An arginine juts from a loop of the target, 3-oxoacyl-[acyl-carrier-protein] reductase FabG, between a serine and an aspartate. It belongs to a polar site made mostly of loops, where a 69-residue minibinder is modelled to sit.

Target sequence: MQNGSRLTGRTAFVSGSGQNIGRAIALRLADEGCAIVVNGSRDSAAAEQTAAMVRERGAEALVAMGDVSDAQAVQTIAKAALERFGRVDILVNNAAVRPHKPFLETTDEDWSRVIDTALTGAFRLSRAFLPGMVDNGWGRIVNFAGMKAIRGYFEGAPISAAKHGVWGMTKALSEEFAPKGITANVISPGQIRKETETVDDPKRVASIPVGSMGRPEDIAGTVAFLVSDDARFVTGQMIAVNGGEET

Starting binder: GRRNYQNLDMDDEDLFDYLDKHHGEEPVRELIAVQERNGTGNFSNDELADVLDKYIDEDEFQQMAAMYV

Here is the predicted structure of the unmutated complex.
């Protein structure tokens, strides 16, 4: 039975929420009664579709397009979110890019794109929304790693660096802001299929003890717990959601 | 068979970023128009291939598959 009361009165910003994990998070928090700021960089049609789906669930939605790797774009989207809702209680830093390239072929531009999206973007959004959380004495930050990025992603030095950086930043935010009623955690997904995939890749499933690839909703369920009042004692943690593939 | 763009480890934002860097804005605008027409905020593989095969040859597709595993 869905009630929508647990997060009523809360507002969530979910970066990169036009599809897949980010969309599933937005929809799940909307089901919990949360107003949603939907974000994407270039795919406005996907972001508007997520917002429509949020509204179909009876929740308010704002589409705030902006590339989180761009400082001015972050200022603009954060201002729009705060003007519309007056507050952002829940920040989900989901946006990232992760191309593989041999290390010796990785350009400064390749490096900067990954770092600025996954790490710097999370920093800027956190800095934008933390003052309101502090004033309210309540807040939730959920950041993202990745099982392979944390292990060391083959030909993925930028994303491995960014995700370890996100882990470090999350621990520091937890230490500094826990006295103010704010938790900060990292979810580390395993192998999650796209929302459009209907059949698991047998090669990927072979290494997953639960016997199937994860779905975006599997991540969204963990986010819903982490942002609830029940999770007030969970902070500074990396929570692996990977079907047992890595322990 | 038909190239399977859906199996690449890319969200659509990753794909748009790649296309803009390597092929300019035209394929991105075409894909956004497809999403607007289909009303789903997603792509079927046929929709992706109908656009992307005009810009991406087999060698480039294999490089993308290696990059986005």
């Amino acid at each position: 039975m869905q009630n929508g009361s647990r997060l009523t009165g809360r507002t969530a910003f979910v970066s990169g929420s036009g599809q897949n994990i980010g969309r599933a998070i937005a929809l799940r928090l909307a089901d919990e009664g949360c107003a949603i700021v939907v974000n994407g960089s270039r795919d406005s049609a996907a972001a508007e579709q997520t917002a429509a789906m949020v509204r179909e669930r009876g929740a308010e939605a704002l589409v705030a397009m902006g590339d989180v790797s761009d400082a001015q774009a972050v200022q603009t989207i954060a201002k729009a979110a705060l003007e519309r809702f007056g507050r952002v209680d829940i920040l989900v830093n989901n946006a990232a890019v992760r191309p593989h390239k041999p290390f010796l072929e990785t350009t400064d531009e390749d490096w900067s794109r990954v770092i600025d999206t996954a790490l710097t973007g999370a920093f800027r959004l956190s800095r934008a929304f933390l003052p309101g959380m502090v004033d309210n004495g309540w807040g939730r930050i959920v950041n993202f790693a990745g099982m392979k990025a944390i292990r060391g992603y083959f030909e993925g030095a930028p994303i491995s660096a960014a995700k370890h950086g996100v882990w470090g930043m999350t621990k520091a935010l937890s230490e500094e802001f826990a006295p103010k009623g704010i938790t900060a955690n990292v979810i580390s997904p395993g192998q999650i299929r796209k929302e459009t995939e209907t059949v698991d890749d047998p090669k990927r499933v072979a290494s997953i003890p639960v016997g199937s690839m994860g779905r975006p909703e599997d991540i969204a369920g963990t986010v819903a717990f982490l942002v609830s009042d029940d999770a007030r004692f969970v902070t500074g943690q990396m929570i692996a959601v990977n079907g047992g593939e890595e322990t | 068979g038909r190239r399977n763009y859906q199996n690449l480890d890319m969200d659509d934002e990753d794909l748009f970023d790649y296309l803009d860097k390597h092929h300019g804005e035209e394929p991105v605008r075409e894909l956004i128009a497809v999403q607007e027409r289909n009303g789903t905020g997603n792509f079927s593989n046929d929709e992706l291939a109908d656009v992307l095969d005009k810009y991406i040859d087999e060698d480039e597709f294999q490089q993308m598959a290696a990059m986005y595993v």

That arginine is target Arg42. All structures and binding outcomes here are computational estimates, and none has been measured. Each mutant is made from, and compared with, the baseline, meaning the best design so far.

## Ala66Leu

Problem: Binder Ala66, in helix 4, grazes target His100. Does changing alanine 66 to leucine make a weaker or stronger partner?

Solution: Weaker, the prediction suggests. No reliable pose emerges, and so faint an original contact does not explain the loss. Alanine stays.

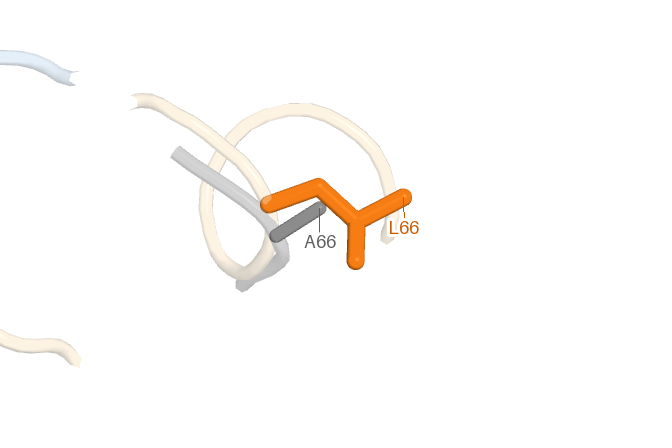
Alanine 66 to leucine is overlaid on the earlier pose, old side chain gray and new orange, with target residues, elsewhere blue, too distant to draw. Throughout, dashed lines are the polar contacts of just the one model drawn; only those that persist from model to model count as bonds in the text.

## Thr40Asn

Problem: Binder Thr40, in a loop, lightly brushes target Arg23 and Gln49. Is binding up, down or flat after threonine 40 to asparagine?

Solution: Down, as computed. The mutant cannot be placed with confidence, and the cause is unclear. Threonine stays.

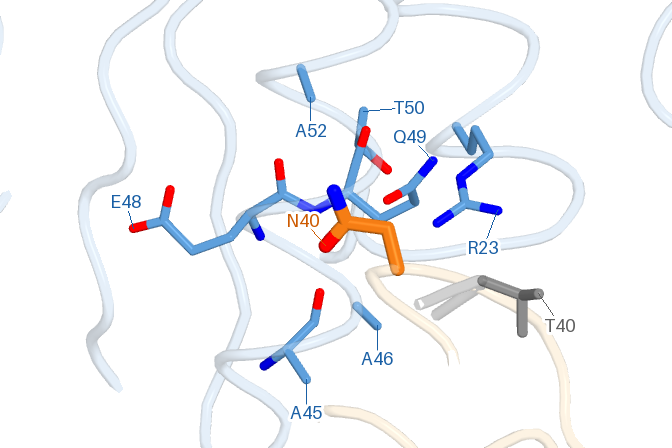
Threonine 40 to asparagine is overlaid on the earlier pose near target Arg23 and Gln49.

## Gly41Pro

Problem: Binder Gly41, in the same loop, only skims target Gln19, Arg23, Ala45, Ala46 and Gln49. Does glycine 41 to proline improve on the baseline?

Solution: Yes, predicted binding improves, and Pro41 joins the baseline. Its ring rests against target Ala45, Ala46 and Gln49. Binder Glu13 gains packing against target Arg42, while binder Asn42 lets go of target Glu195 and Thr196. Proline probably helps by covering a small nonpolar patch that glycine, lacking a side chain, leaves bare.

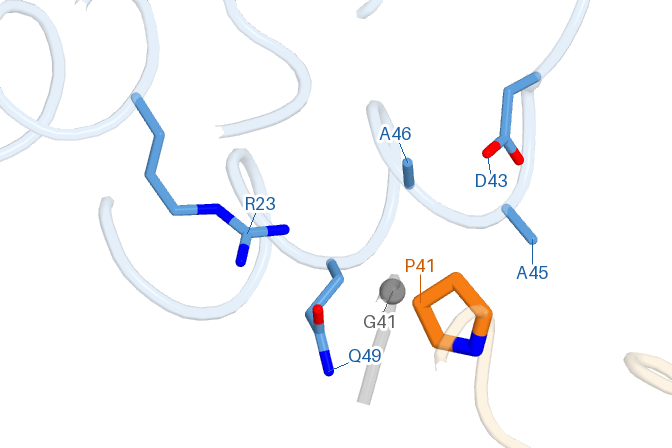
Glycine 41 to proline appears with target Ala45, Ala46 and Gln49.

## Asp9Lys

Problem: Binder Asp9, in a loop, forms a salt bridge with target Arg98. Is binding better after aspartate 9 to lysine, or not?

Solution: Not better: it is predicted to be worse. The bridge disappears and the lysine lies near target Arg204, so repulsion likely replaces attraction. Aspartate stays.

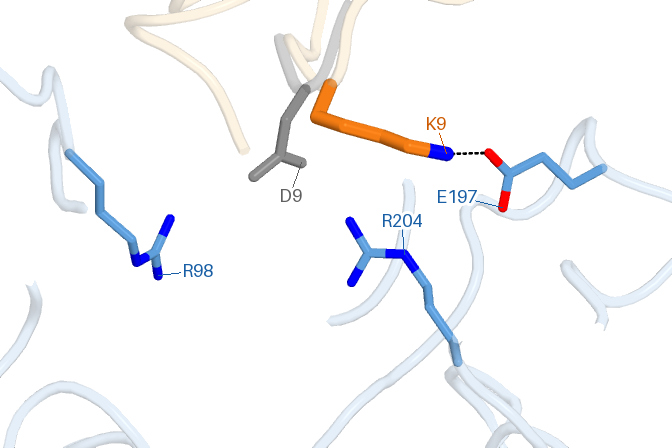
Aspartate 9 to lysine appears with target Arg98, Glu197 and Arg204.

## Glu25Trp

Problem: Binder Glu25, in helix 2, makes a salt bridge to target Arg42. Does glutamate 25 to tryptophan give a better binder than the baseline?

Solution: No, a far poorer one is predicted, with no dependable pose. Losing the charge pair may be responsible, as may the bulky ring. Glutamate stays.

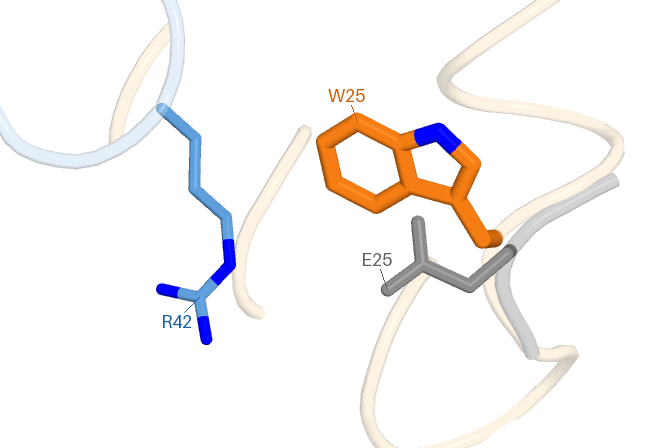
Glutamate 25 to tryptophan appears beside target Arg42.

## Asp20Leu

Problem: Binder Asp20, in helix 1, lies against target Arg42 and pairs with its charge. Is the partnership weaker or stronger after aspartate 20 to leucine?

Solution: Far weaker by the computation, which settles on no convincing arrangement. Leucine has a similar branched shape but no charge, suggesting that the salt bridge matters. Aspartate stays.

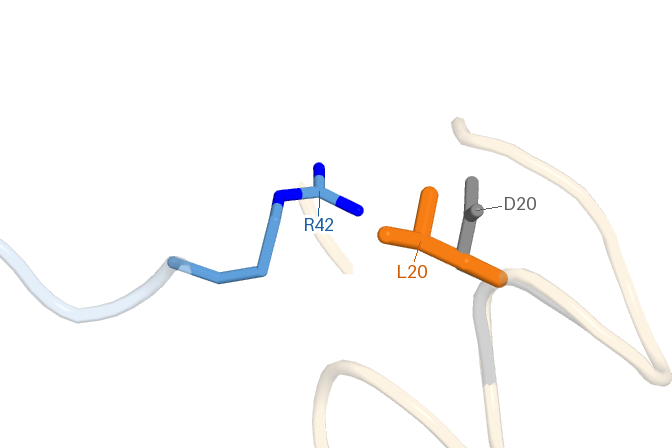
Aspartate 20 to leucine is overlaid on the earlier pose beside target Arg42.

## Glu25His

Problem: Binder Glu25 still bridges to target Arg42. Does glutamate 25 to histidine send binding up or down, or leave it flat?

Solution: Sharply down in the prediction, with the pose uncertain. Histidine is smaller than tryptophan and mostly neutral, so the missing negative charge is the likelier explanation for both results. Glutamate stays.

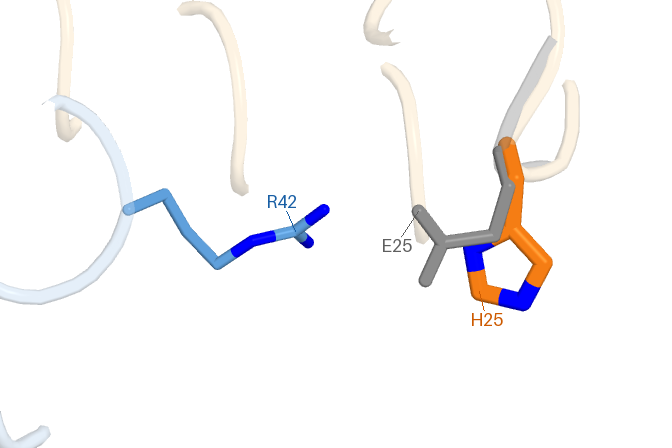
Glutamate 25 to histidine is overlaid on the earlier pose beside target Arg42.

## Pro41His

Problem: Binder Pro41 sits against the target helix at Ala45, Ala46 and Gln49. Does proline 41 to histidine improve binding?

Solution: No, modelled binding declines. Histidine keeps those contacts and adds packing and a hydrogen bond with target Arg23, but binder Asp12 loses a hydrogen bond to target Gln19. The larger ring may nudge the binder out of position. Proline stays.

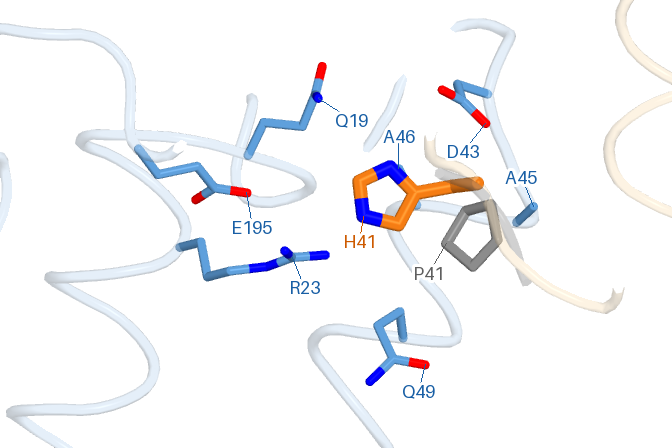
Proline 41 to histidine appears with target Gln19, Arg23, Ala45, Ala46 and Gln49.

## Asp11Pro

Problem: Binder Asp11, in the loop just before helix 1, makes only glancing contact with target Gln19 and Asn20 in the baseline. Is binding better after aspartate 11 to proline, or not?

Solution: It is predicted to be far worse, with no trustworthy pose. The light contacts do not explain this, though proline might distort the backbone entering the helix. Aspartate stays.

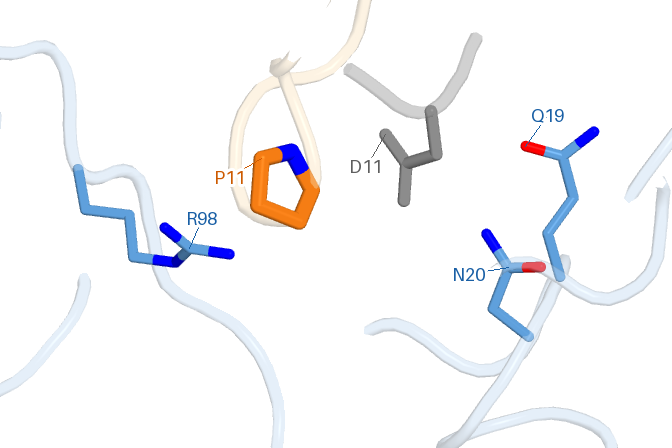
Aspartate 11 to proline is overlaid on the earlier pose near target Gln19, Asn20 and Arg98.

## Pro41Thr

Problem: Binder Pro41 still covers target Ala45, Ala46 and Gln49. Does proline 41 to threonine make a better binder than the baseline?

Solution: No, they are predicted to be about level, so proline stays. Threonine covers the same patch, and binder Asn42 regains its contacts with target Glu195 and Thr196. Taken with glycine and histidine, this suggests that a compact side chain matters more here than proline's rigidity.

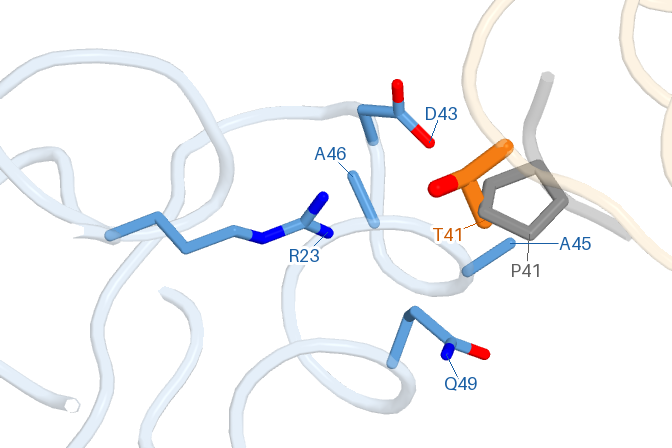
Proline 41 to threonine appears with target Ala45, Ala46 and Gln49.

## Glu13Asp

Problem: Binder Glu13, in helix 1, nestles against the target loop from Gly40 to Asp43. It hydrogen-bonds to the backbone of Ser41, Arg42 and Asp43, and to the Ser41 side chain. Does glutamate 13 to aspartate make a weaker or stronger partner?

Solution: Stronger, the prediction suggests, and Asp13 joins the baseline. It keeps the backbone bonds and the packing with Gly40 and Ser41, giving up the rest. Binder Asp12 now leans on target Asp43, and binder Asp17 gains a salt bridge to target Arg42. The shorter acid may draw helix 1 closer to the loop.

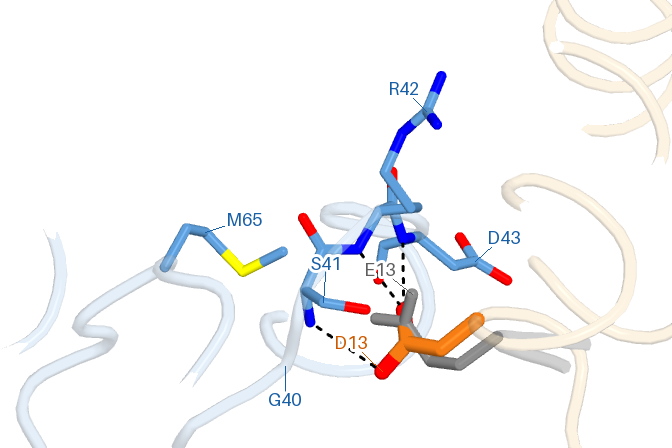
Glutamate 13 to aspartate appears with target Gly40, Ser41, Arg42 and Asp43.

## Met10Ser

Problem: Binder Met10, in a loop, hydrogen-bonds through its backbone to target Lys194. Is binding up, down or flat after methionine 10 to serine?

Solution: Far down, as computed, and the binder's placement is unresolved. Serine could make the same backbone bond, so that contact offers no explanation. Perhaps the nonpolar side chain supports the loop's shape. Methionine stays.

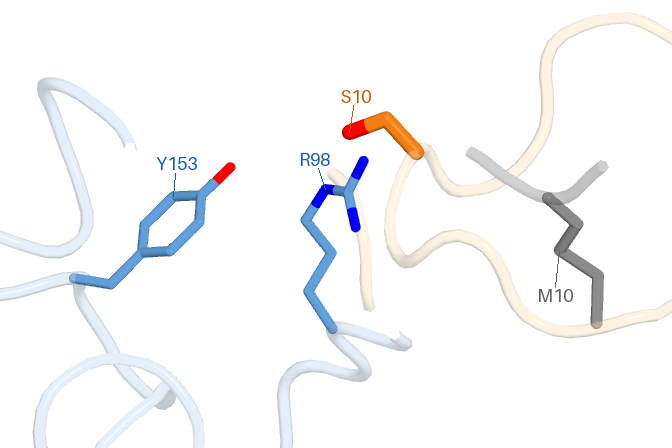
Methionine 10 to serine is overlaid on the earlier pose near target Arg98 and Tyr153.

## Leu8Gln

Problem: Binder Leu8, in the same loop, also offers its backbone to target Lys194 for a hydrogen bond. Does leucine 8 to glutamine improve on the baseline?

Solution: No, predicted binding falls steeply, and no firm pose is found. Again the backbone bond cannot account for it, but a polar side chain may unsettle the loop. Leucine stays.

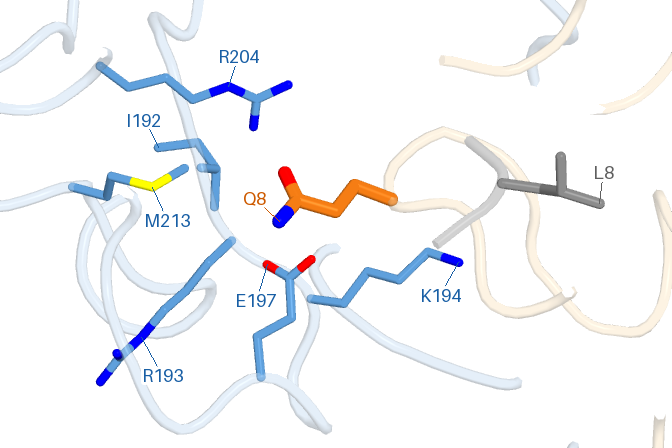
Leucine 8 to glutamine is overlaid on the earlier pose near target Ile192, Lys194 and Met213.

## Met67Asn

Problem: Binder Met67, in helix 4, rests on target Pro99 and shares a backbone-to-backbone hydrogen bond with target His100. Is binding better after methionine 67 to asparagine, or not?

Solution: Not better: the modelled binding is worse. Asparagine touches His100 but loses both earlier contacts, probably because a short polar group is a poor match for the proline ring. Methionine stays.

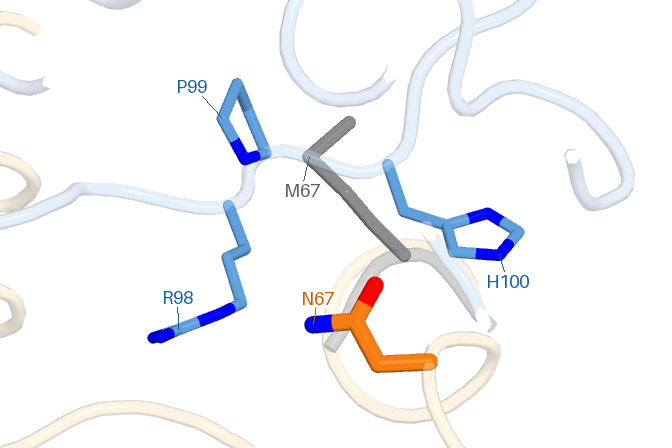
Methionine 67 to asparagine appears near target Arg98, Pro99 and His100, with the old binder overlaid on the new pose.

## Asp12Asn

Problem: Binder Asp12, in helix 1, hydrogen-bonds to target Gln19 through both backbone and side chain. It lies against that residue and against target Asp43, another negative charge. Does aspartate 12 to asparagine give a better binder?

Solution: Yes, it is predicted to be better, and Asn12 is kept. It retains the packing and the backbone bond, while its side chain switches its hydrogen bond from Gln19 to Asp43. Binder Tyr68 also gains contact with target Arg98. The neutral amide likely helps by turning a repulsion into a hydrogen bond.

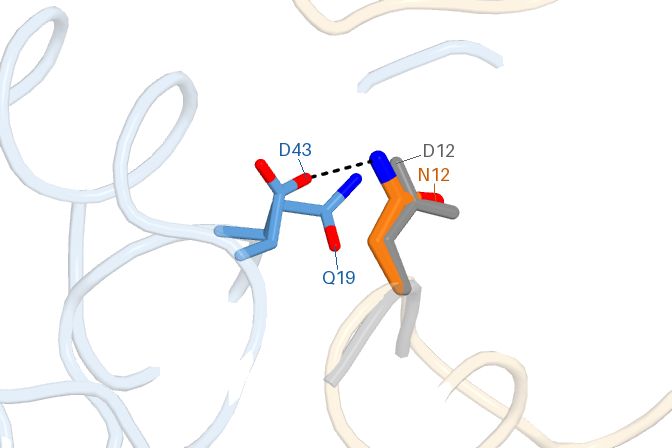
Aspartate 12 to asparagine appears with target Gln19 and Asp43.

## What the target wants

The best design in the series carries glycine 41 to proline, glutamate 13 to aspartate and aspartate 12 to asparagine. It is predicted to bind far better than the start, with a confidently modelled interface.

Final binder: GRRNYQNLDMDNDDLFDYLDKHHGEEPVRELIAVQERNGTPNFSNDELADVLDKYIDEDEFQQMAAMYV

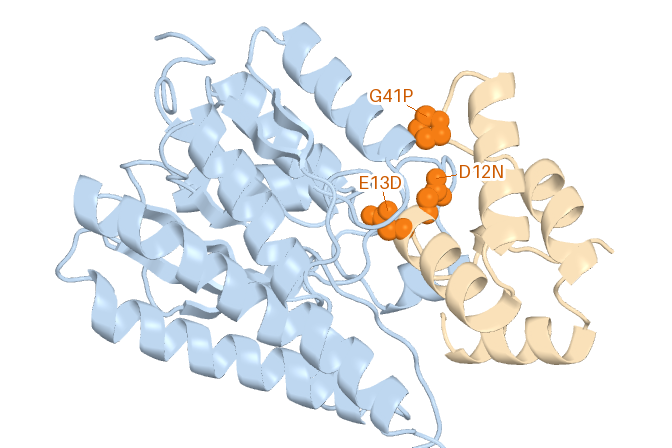
The final complex shows the target in pale blue and the binder in pale orange, with side chains that differ from the start as orange spheres.

The predictions favor acids around target Arg42: binder Asp20 and Glu25 for its charge, and a short acid at 13 for the backbone of its loop. Glu25 resists both replacements tried, although its salt bridge is not among the final modelled contacts. Beside target Asp43 they favor a neutral hydrogen-bond donor at binder position 12, and over target Ala45 and Ala46, a compact proline or threonine at binder position 41.

Elsewhere they favor binder Asp9 opposite target Arg98, binder Met67 against target Pro99, and nonpolar Leu8 and Met10 in the binder loop whose backbone holds target Lys194. They argue against removing the acids that face arginines, placing like charges together, or putting histidine at binder position 41 or proline at 11. Even binder Thr40 and Ala66 fare better than their replacements, so light contact does not mean a position is free to change.